# Reading a Binder Interface on Caffeoyl-CoA O-methyltransferase

The target is caffeoyl-CoA O-methyltransferase, a plant enzyme.

Target: MEITAIDLNREAYEVGLPFIQKAGVDHKINFIESAASCALDDLINDEKEVGSFDFAFVDANKDGYIKYHEQLVKLIKIGGVIAYDNTLWFGTVALSDEDEMDDFFKTNRKIIREVNTFLANDNRFEISLVSIGDGLTICRRLY

Starting binder: QYYLFFKFEEDDDSVTITIAFVNADDFDFDDFDFDDFDDDDGDDSDIFRFRLPSKDPKIILFNPFFIFN

Co-folded model of the target and the binder:
């Protein structure tokens, strides 16, 4: 098992490091301190990495999800899986009764709806939405 | 707001991924135990489990907080 961990903030990664060390899996993790788009581009430019990944978990800025999706398509195997966190905001659904939802939540709801529409129309993947946390979208690559 | 905790269980022909969704408002780093997400506290709806049918999978994690084995 090989894990590529990507985070712009090394200190955030280091919060979890004692748990990783206690579990004895720190030697299986390659940490990349980088913006997600840059790290994914670097992987794509390495021919051995293209089409080589079994699983990706995406928990990042929502306005980047479509870009990361198109990068991850180049890295994920056929039959591999991409999971997107935070794709169903239950709080915004509860506020949709013409309530006093502020502009920040309205903007994020729009972005997430656009991401969900894009993913649902991507015939390269089989899509499942799981109602856990703030929504988890599972994308299995078909071709 | 949720913290995400990843557990990877390696078998001869697969890896099982367990993802725990922990409410950040109630979280205590000193008391966290992945085994607390068993069936006795009713948190099964806060766990997603997925099996990768690969002996040696390659995995990408964005912004990982916690990884267990």
């Amino acid at each position: 098992m090989e894990i590529t961990a990507i985070d712009l903030n090394r200190e955030a990664y280091e919060v979890g490091l004692p748990f990783i060390q206690k579990a004895g899996v720190d030697h299986k993790i390659n940490f990349i301190e980088s913006a997600a788009s840059c790290a994914l581009d670097d992987l794509i430019n390495d021919e051995k990495e293209v089409g080589s990944f079994d699983f990706a978990f995406v928990d990042a800025n929502k306005d980047g999800y479509i870009k990361y999706h198109e990068q991850l398509v180049k890295l994920i195997k056929i039959g591999g899986v991409i999971a997107y966190d935070n794709t169903l905001w239950f709080g915004t659904v509860a506020l949709s009764d013409e309530d006093e939802m502020d502009d920040f939540f309205k903007t994020n709801r729009k972005i997430i709806r656009e991401v969900n529409t894009f993913l649902a129309n991507d015939n390269r993947f089989e899509i499942s939405l799981v109602s856990i946390g703030d929504g988890l979208t599972i994308c299995r690559r078909l071709y | 707001q949720y913290y995400l905790f990843f557990k990877f269980e390696e078998d001869d022909d697969s890896v099982t991924i367990t993802i725990a969704f922990v409410n950040a408002d109630d979280f205590d780093f000193d008391d966290f135990d992945f085994d607390d997400f068993d069936d006795d506290d009713g948190d099964d709806s806060d766990i997603f489990r997925f099996r990768l049918p690969s002996k040696d999978p390659k995995i990408i994690l964005f912004n990982p907080f916690f990884i267990f084995n």

The structures and binding effects described here are plausible, but all of them are computed predictions, not measurements.

## The strand 3 edge and the binder's C-terminus

Problem: Take the starting binder as the baseline, meaning the best design so far. Would you expect I47V, in strand 3, to destabilise the binder–target complex?

Solution: No, predicted stability stays about the same, and the baseline is kept. The binder's I47 makes only slight contact with the target's I132, and V47 does the same. Both side chains are greasy and similar in size, which probably explains the small effect.

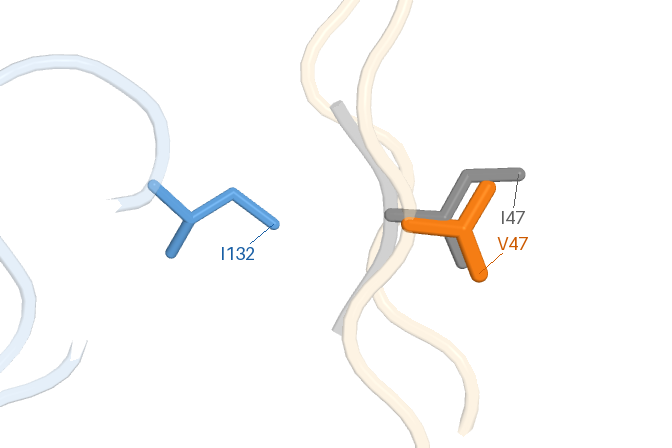
I47V in the binder, with the old side chain gray, the new one orange and the target's I132 blue. Here and below, any dashes link polar atoms that lie close in one sampled model; the text counts only contacts that most of the models share.

Problem: Tighter or looser binding after D46N, F68L and N69Q together?

Solution: Neither, really, by prediction, so the baseline stands. N46 keeps D46's faint contact with the target's I132, and Q69 still rests against V25, as N69 did. L68 trades a light touch on A23 for a fuller contact with F19. These are modest changes at the edge of the interface, which fits a flat result.

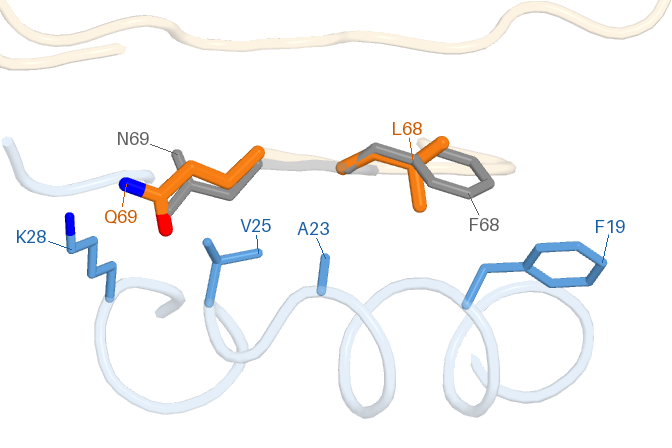
N69Q and F68L in the binder, near the target's F19, A23, V25 and K28.

## The central strands

Problem: I'm planning to introduce F62I, in strand 4. What happens to binding?

Solution: Predicted binding stays put, and the baseline is unchanged. The binder's F62 sits against the target's A36, L40, V58 and Y68. I62 gives up Y68 but keeps the other three, and its backbone bonds to D59 as well as F57. A smaller greasy side chain apparently still suits this greasy pocket.

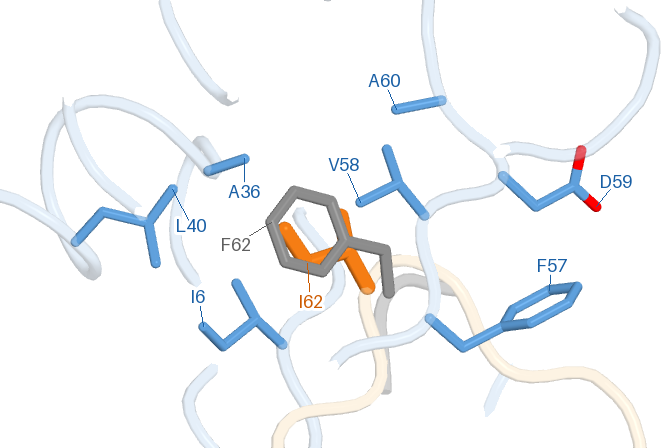
F62I in the binder, among the target's I6, A36, L40, F57, V58, D59 and A60.

Problem: Suppose someone swapped in F6M, in strand 1. Would that be an upgrade for binding?

Solution: No, the prediction calls it more of a wash, and the baseline stays. F6 lies against the target's F57, and so does M6. Methionine is not aromatic, but it is large and greasy, which seems to be enough here.

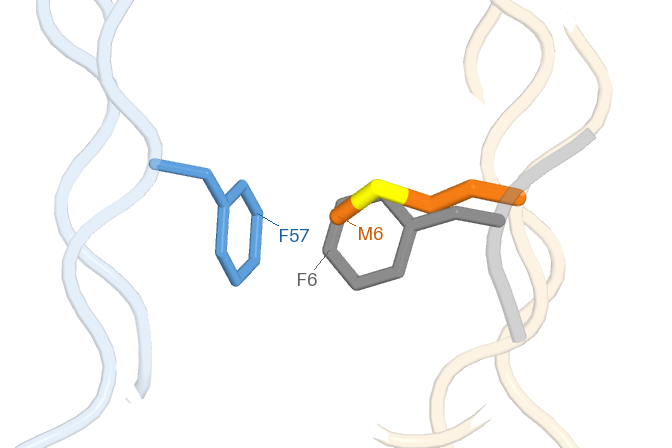
F6M in the binder, facing the target's F57.

Problem: Can you tell me, please, whether binding to the target gets worse or better with the S45A, D46K and I59R variant?

Solution: Much worse, most likely, according to the prediction, so the baseline is kept. In the baseline, I59 nestles against the target's M1, I3 and F55, while S45 and D46 only graze I132. The model can't place the variant reliably, so it has no new contacts to read. R59 would bring a positive charge to a greasy spot, a likely problem, though the three substitutions weren't separated.

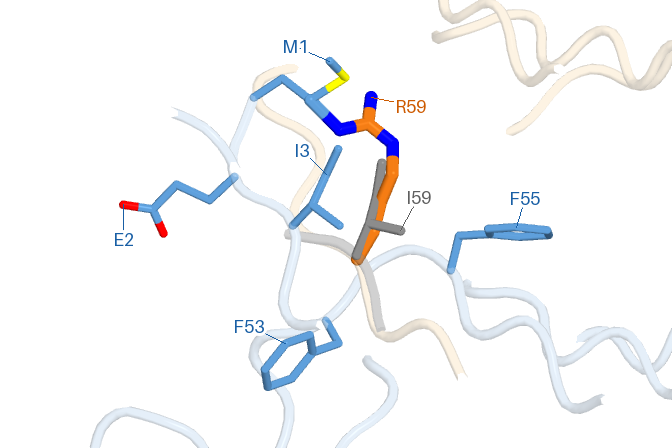
I59R in the binder, beside the target's M1, E2, I3, F53 and F55.

Problem: True or false: F8V, F32M and I60F together make the binder a weaker binder of the target.

Solution: True, it is predicted to become far weaker, and the baseline stays. V8 keeps the target's M1 but loses I3, while M32 settles against F19. F60 keeps I60's contacts with F53 and A56 and adds T4, I6, L40, L43 and L72. Elsewhere, E10 loses its salt bridge with K28. More contacts clearly don't guarantee a better design. F60's extra bulk may force a poor fit, but the trio can't be untangled.

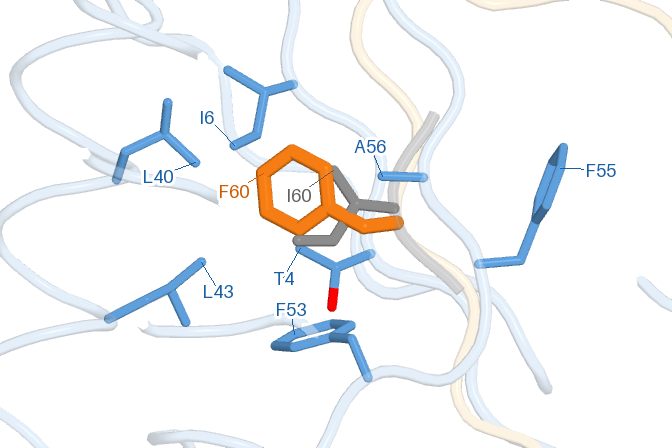
I60F in the binder, among the target's T4, I6, L40, L43, F53, F55 and A56.

## The loops and the charged rim

Problem: Would you expect N63G, in the loop after strand 4, to destabilise the binder–target complex?

Solution: No, the complex is predicted to be more stable, so this design becomes the new baseline. N63 touches the target's D7, and its side chain bonds to the backbone of D59. G63 loses both but keeps the backbone pairing with I6. The side chain was perhaps more hindrance than help, although the contacts alone don't show why losing it pays.

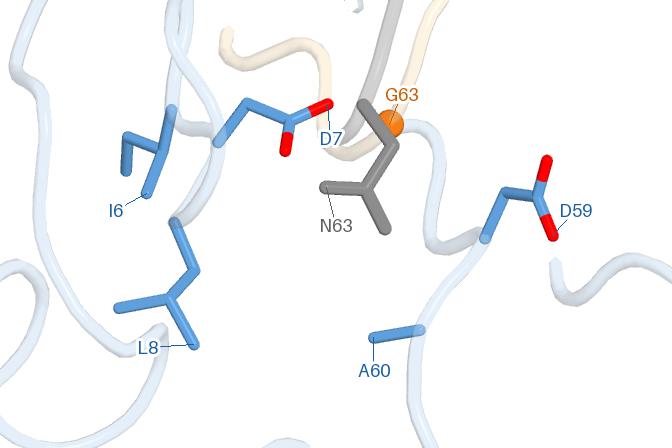
N63G in the binder, near the target's I6, D7, L8, D59 and A60.

Problem: With G63 now in the baseline, is binding tighter or looser after S54T?

Solution: Neither, really, in the prediction, and the baseline remains. S54 has a hydrogen bond to the target's D54, which T54 reduces to a light touch. Meanwhile the binder's D56 picks up a bond to the backbone of M1 as E10 drops its own. That exchange may help to even things out.

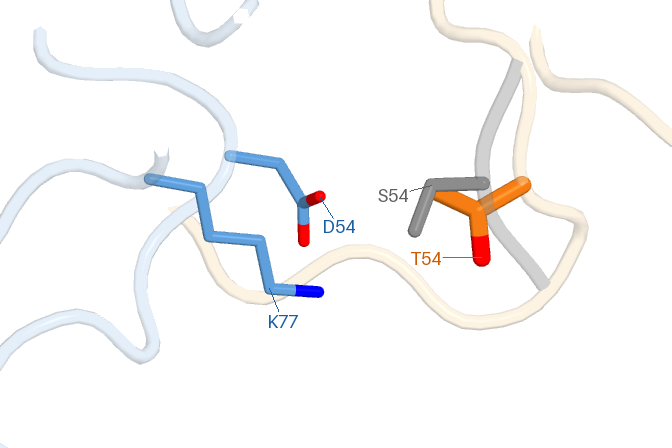
S54T in the binder, near the target's D54 and K77.

Problem: I'm planning to introduce I47V again, this time alongside G63. What happens to binding?

Solution: Predicted binding stays put once more, and the baseline is unchanged. Either side chain only skims the target's I132. The two are so alike, and the contact so slight, that the new background probably has little to act on.

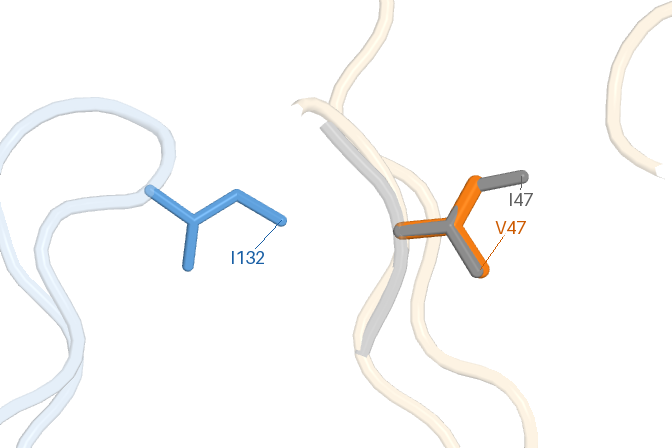
I47V in the binder carrying G63, with the target's I132.

Problem: Suppose someone swapped in E10Q, in strand 1. Would that be an upgrade for binding?

Solution: No, it is predicted to be more of a wash, so the baseline stays. E10 forms a salt bridge with the target's K28 and also contacts M1, bonding to its backbone. Q10 lacks the negative charge and holds none of these contacts steadily. The binder's D56 takes up a bond to M1's backbone instead, so E10's contacts seem to be worth little overall.

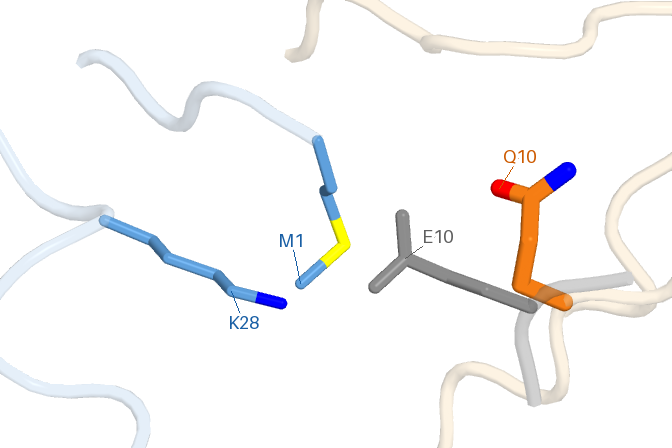
E10Q in the binder, near the target's M1 and K28.

## From the charged rim to the helix pocket

Problem: Can you tell me, please, whether binding to the target gets worse or better with the E10D, I47K and I67Y variant?

Solution: Worse, most likely, by prediction, and the baseline is kept. D10 loses E10's contacts with M1 and K28, but E10Q lost them too without a predicted penalty. K47 still only brushes I132. Y67 keeps I67's contacts with I20 and V25 and adds M1, I3 and A23. The contacts therefore don't explain the drop. A charge at 47 or a bulkier, more polar ring at 67 could be to blame, but neither was tested alone.

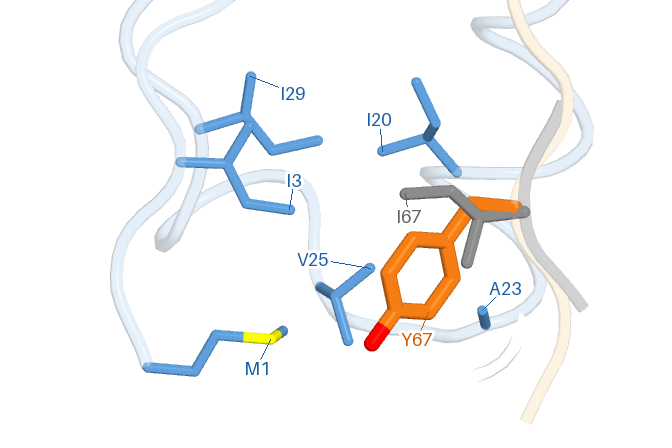
I67Y in the binder, among the target's M1, I3, I20, A23, V25 and I29.

Problem: True or false: K58Q, F62I and G63H together make the binder a weaker binder of the target.

Solution: True, it is predicted to become weaker, so the baseline stays. K58 has a salt bridge with the target's E49 and also contacts E2 and S52. Q58 manages only a hydrogen bond to E49 and loses the other two, while keeping F53. H63 gains contacts with D7, D59 and A60, and I62 holds A36, L40 and V58. Losing the positive charge near E49 is a reasonable suspect, but the substitutions came together.

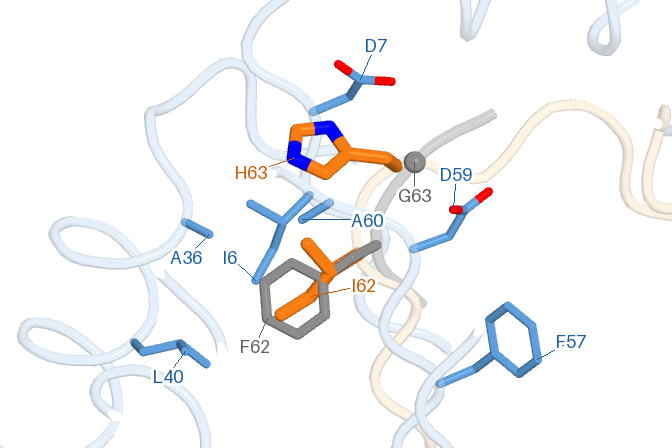
F62I and G63H in the binder, among the target's I6, D7, A36, L40, F57, D59 and A60.

Problem: Would you expect F8L, L52F and K58Y together to destabilise the binder–target complex?

Solution: Yes, the complex is predicted to be strongly destabilised, and the baseline remains. There, F8 covers the target's M1 and I3, L52 meets D54 and F55, and K58 pairs with E49. The variant's placement isn't reliable enough to show what replaces them. Y58 has no positive charge to offer E49, which may contribute, but no single substitution can be singled out.

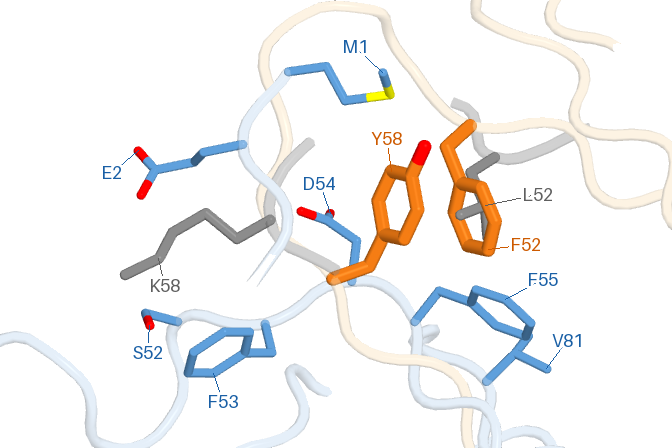
K58Y and L52F in the binder, with the variant laid onto the earlier design's pose, near the target's M1, E2, S52, F53, D54, F55 and V81.

Problem: Tighter or looser binding after F29P, I47V and F62M together?

Solution: Tighter, by prediction, so all three substitutions join G63 in the new baseline. P29 keeps F29's contact with the target's F19, and the binder's F34 now reaches F19 too. M62 sits against I6, L40, V58 and Y68, giving up A36 and L72. I47V was neutral alone, so it is unlikely to carry the gain. Methionine's greasy, flexible side chain may suit the pocket, but F29P and F62M can't be separated.

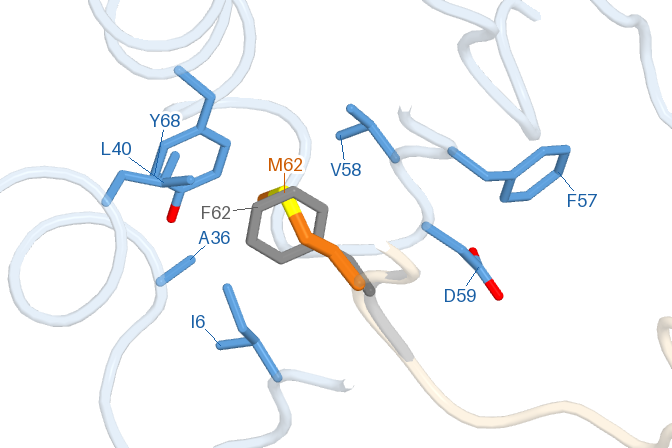
F62M in the binder, among the target's I6, A36, L40, F57, V58, D59 and Y68.

## The M1 loop and the flanking aromatics

Problem: I'm planning to introduce P57S, in the loop before strand 4. What happens to binding?

Solution: Predicted binding decreases, and the baseline is kept. P57 rests against the target's M1, while S57 turns up beside D54 instead. The backbone pairing with E2 survives. Elsewhere, P29 and F34 both lose F19. Serine is small and polar, so it is probably a poor substitute for proline next to greasy M1.

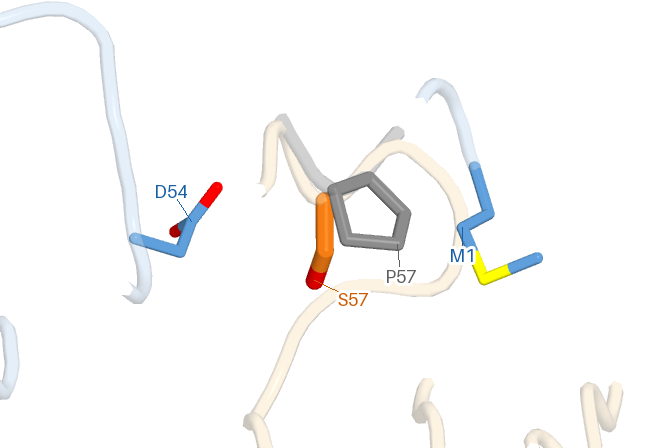
P57S in the binder, near the target's M1 and D54.

Problem: Suppose someone swapped in F48Y, P53I and F65L together. Would that be an upgrade for binding?

Solution: No, a downgrade, according to the prediction, so the baseline stays. Y48 keeps all of F48's partners: the target's V130, L136 and I138. P53 had only a slight contact with D54, which I53 loses. The clearest change is at 65, where F65 touches A5, Y13, I20 and I29 but L65 just grazes G16. Losing the aromatic ring there may matter most, though this trio doesn't prove it.

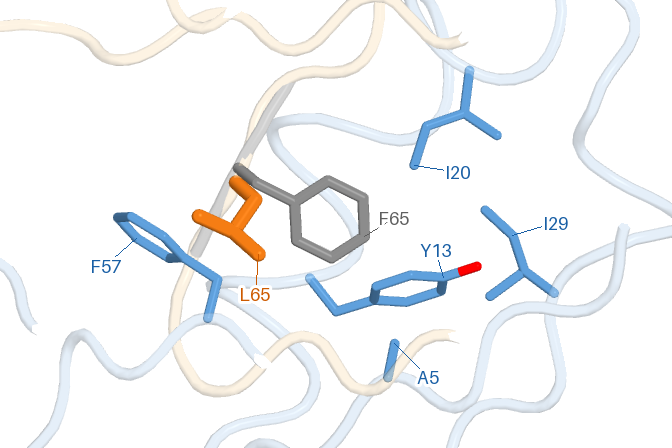
F65L in the binder, near the target's A5, Y13, I20, I29 and F57.

Problem: Can you tell me, please, whether binding to the target gets worse or better with the F8I, I17K and F27N variant?

Solution: Much worse, most likely, by prediction, and the baseline is unchanged. All three positions lose their steady contacts: F8 with the target's M1 and I3, I17 with F55, and F27 with F19. K17 brings charge and N27 brings polarity to places that held greasy side chains, a probable mismatch. How much each one costs remains unknown.

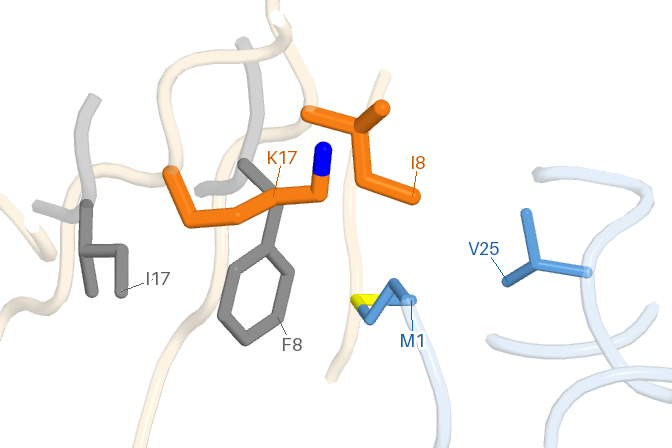
F8I and I17K in the binder, with the old binder laid onto the new pose, near the target's M1 and V25.

## The design that comes out on top

The best design overall carries F29P, I47V, F62M and N63G, and is predicted to bind far better than the starting binder.

Final binder: QYYLFFKFEEDDDSVTITIAFVNADDFDPDDFDFDDFDDDDGDDSDVFRFRLPSKDPKIILMGPFFIFN

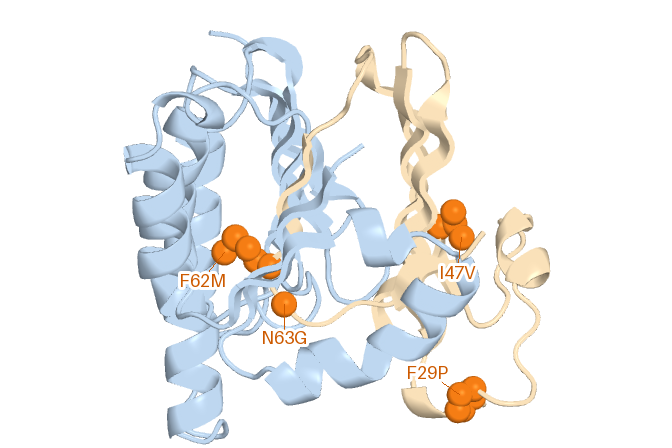
The whole final complex, with the target pale blue, the binder pale orange and the side chains that differ from the start as orange spheres.

## What this target wants from a binder

The predictions favor a largely greasy binder face, held in place by backbone pairing. Binder strand 4 is central: residues 58 to 62 pair with the target's strands, while I59 and I60 fill greasy gaps. The one arginine tried at 59 and the one phenylalanine tried at 60 both appeared in designs predicted to be far worse.

Position 62 wants a greasy side chain. Isoleucine alone matched phenylalanine, and methionine was part of a predicted gain. Next door, position 63 favors glycine, the clearest single improvement. Proline at 57 also looks worth keeping beside M1, since serine alone was predicted to weaken binding.

Phenylalanine at 8 is the safer choice against M1 and I3: valine, leucine and isoleucine each appeared in a design predicted to be far worse, though always with other substitutions. With the same caution, keep lysine at 58 opposite E49, an aromatic at 65, and greasy side chains at 17 and 27.

Some positions look forgiving. I47V, F6M, S54T and E10Q each made little predicted difference alone. Above all, avoid putting charge into the greasy center, and don't judge a substitution by how many contacts it adds.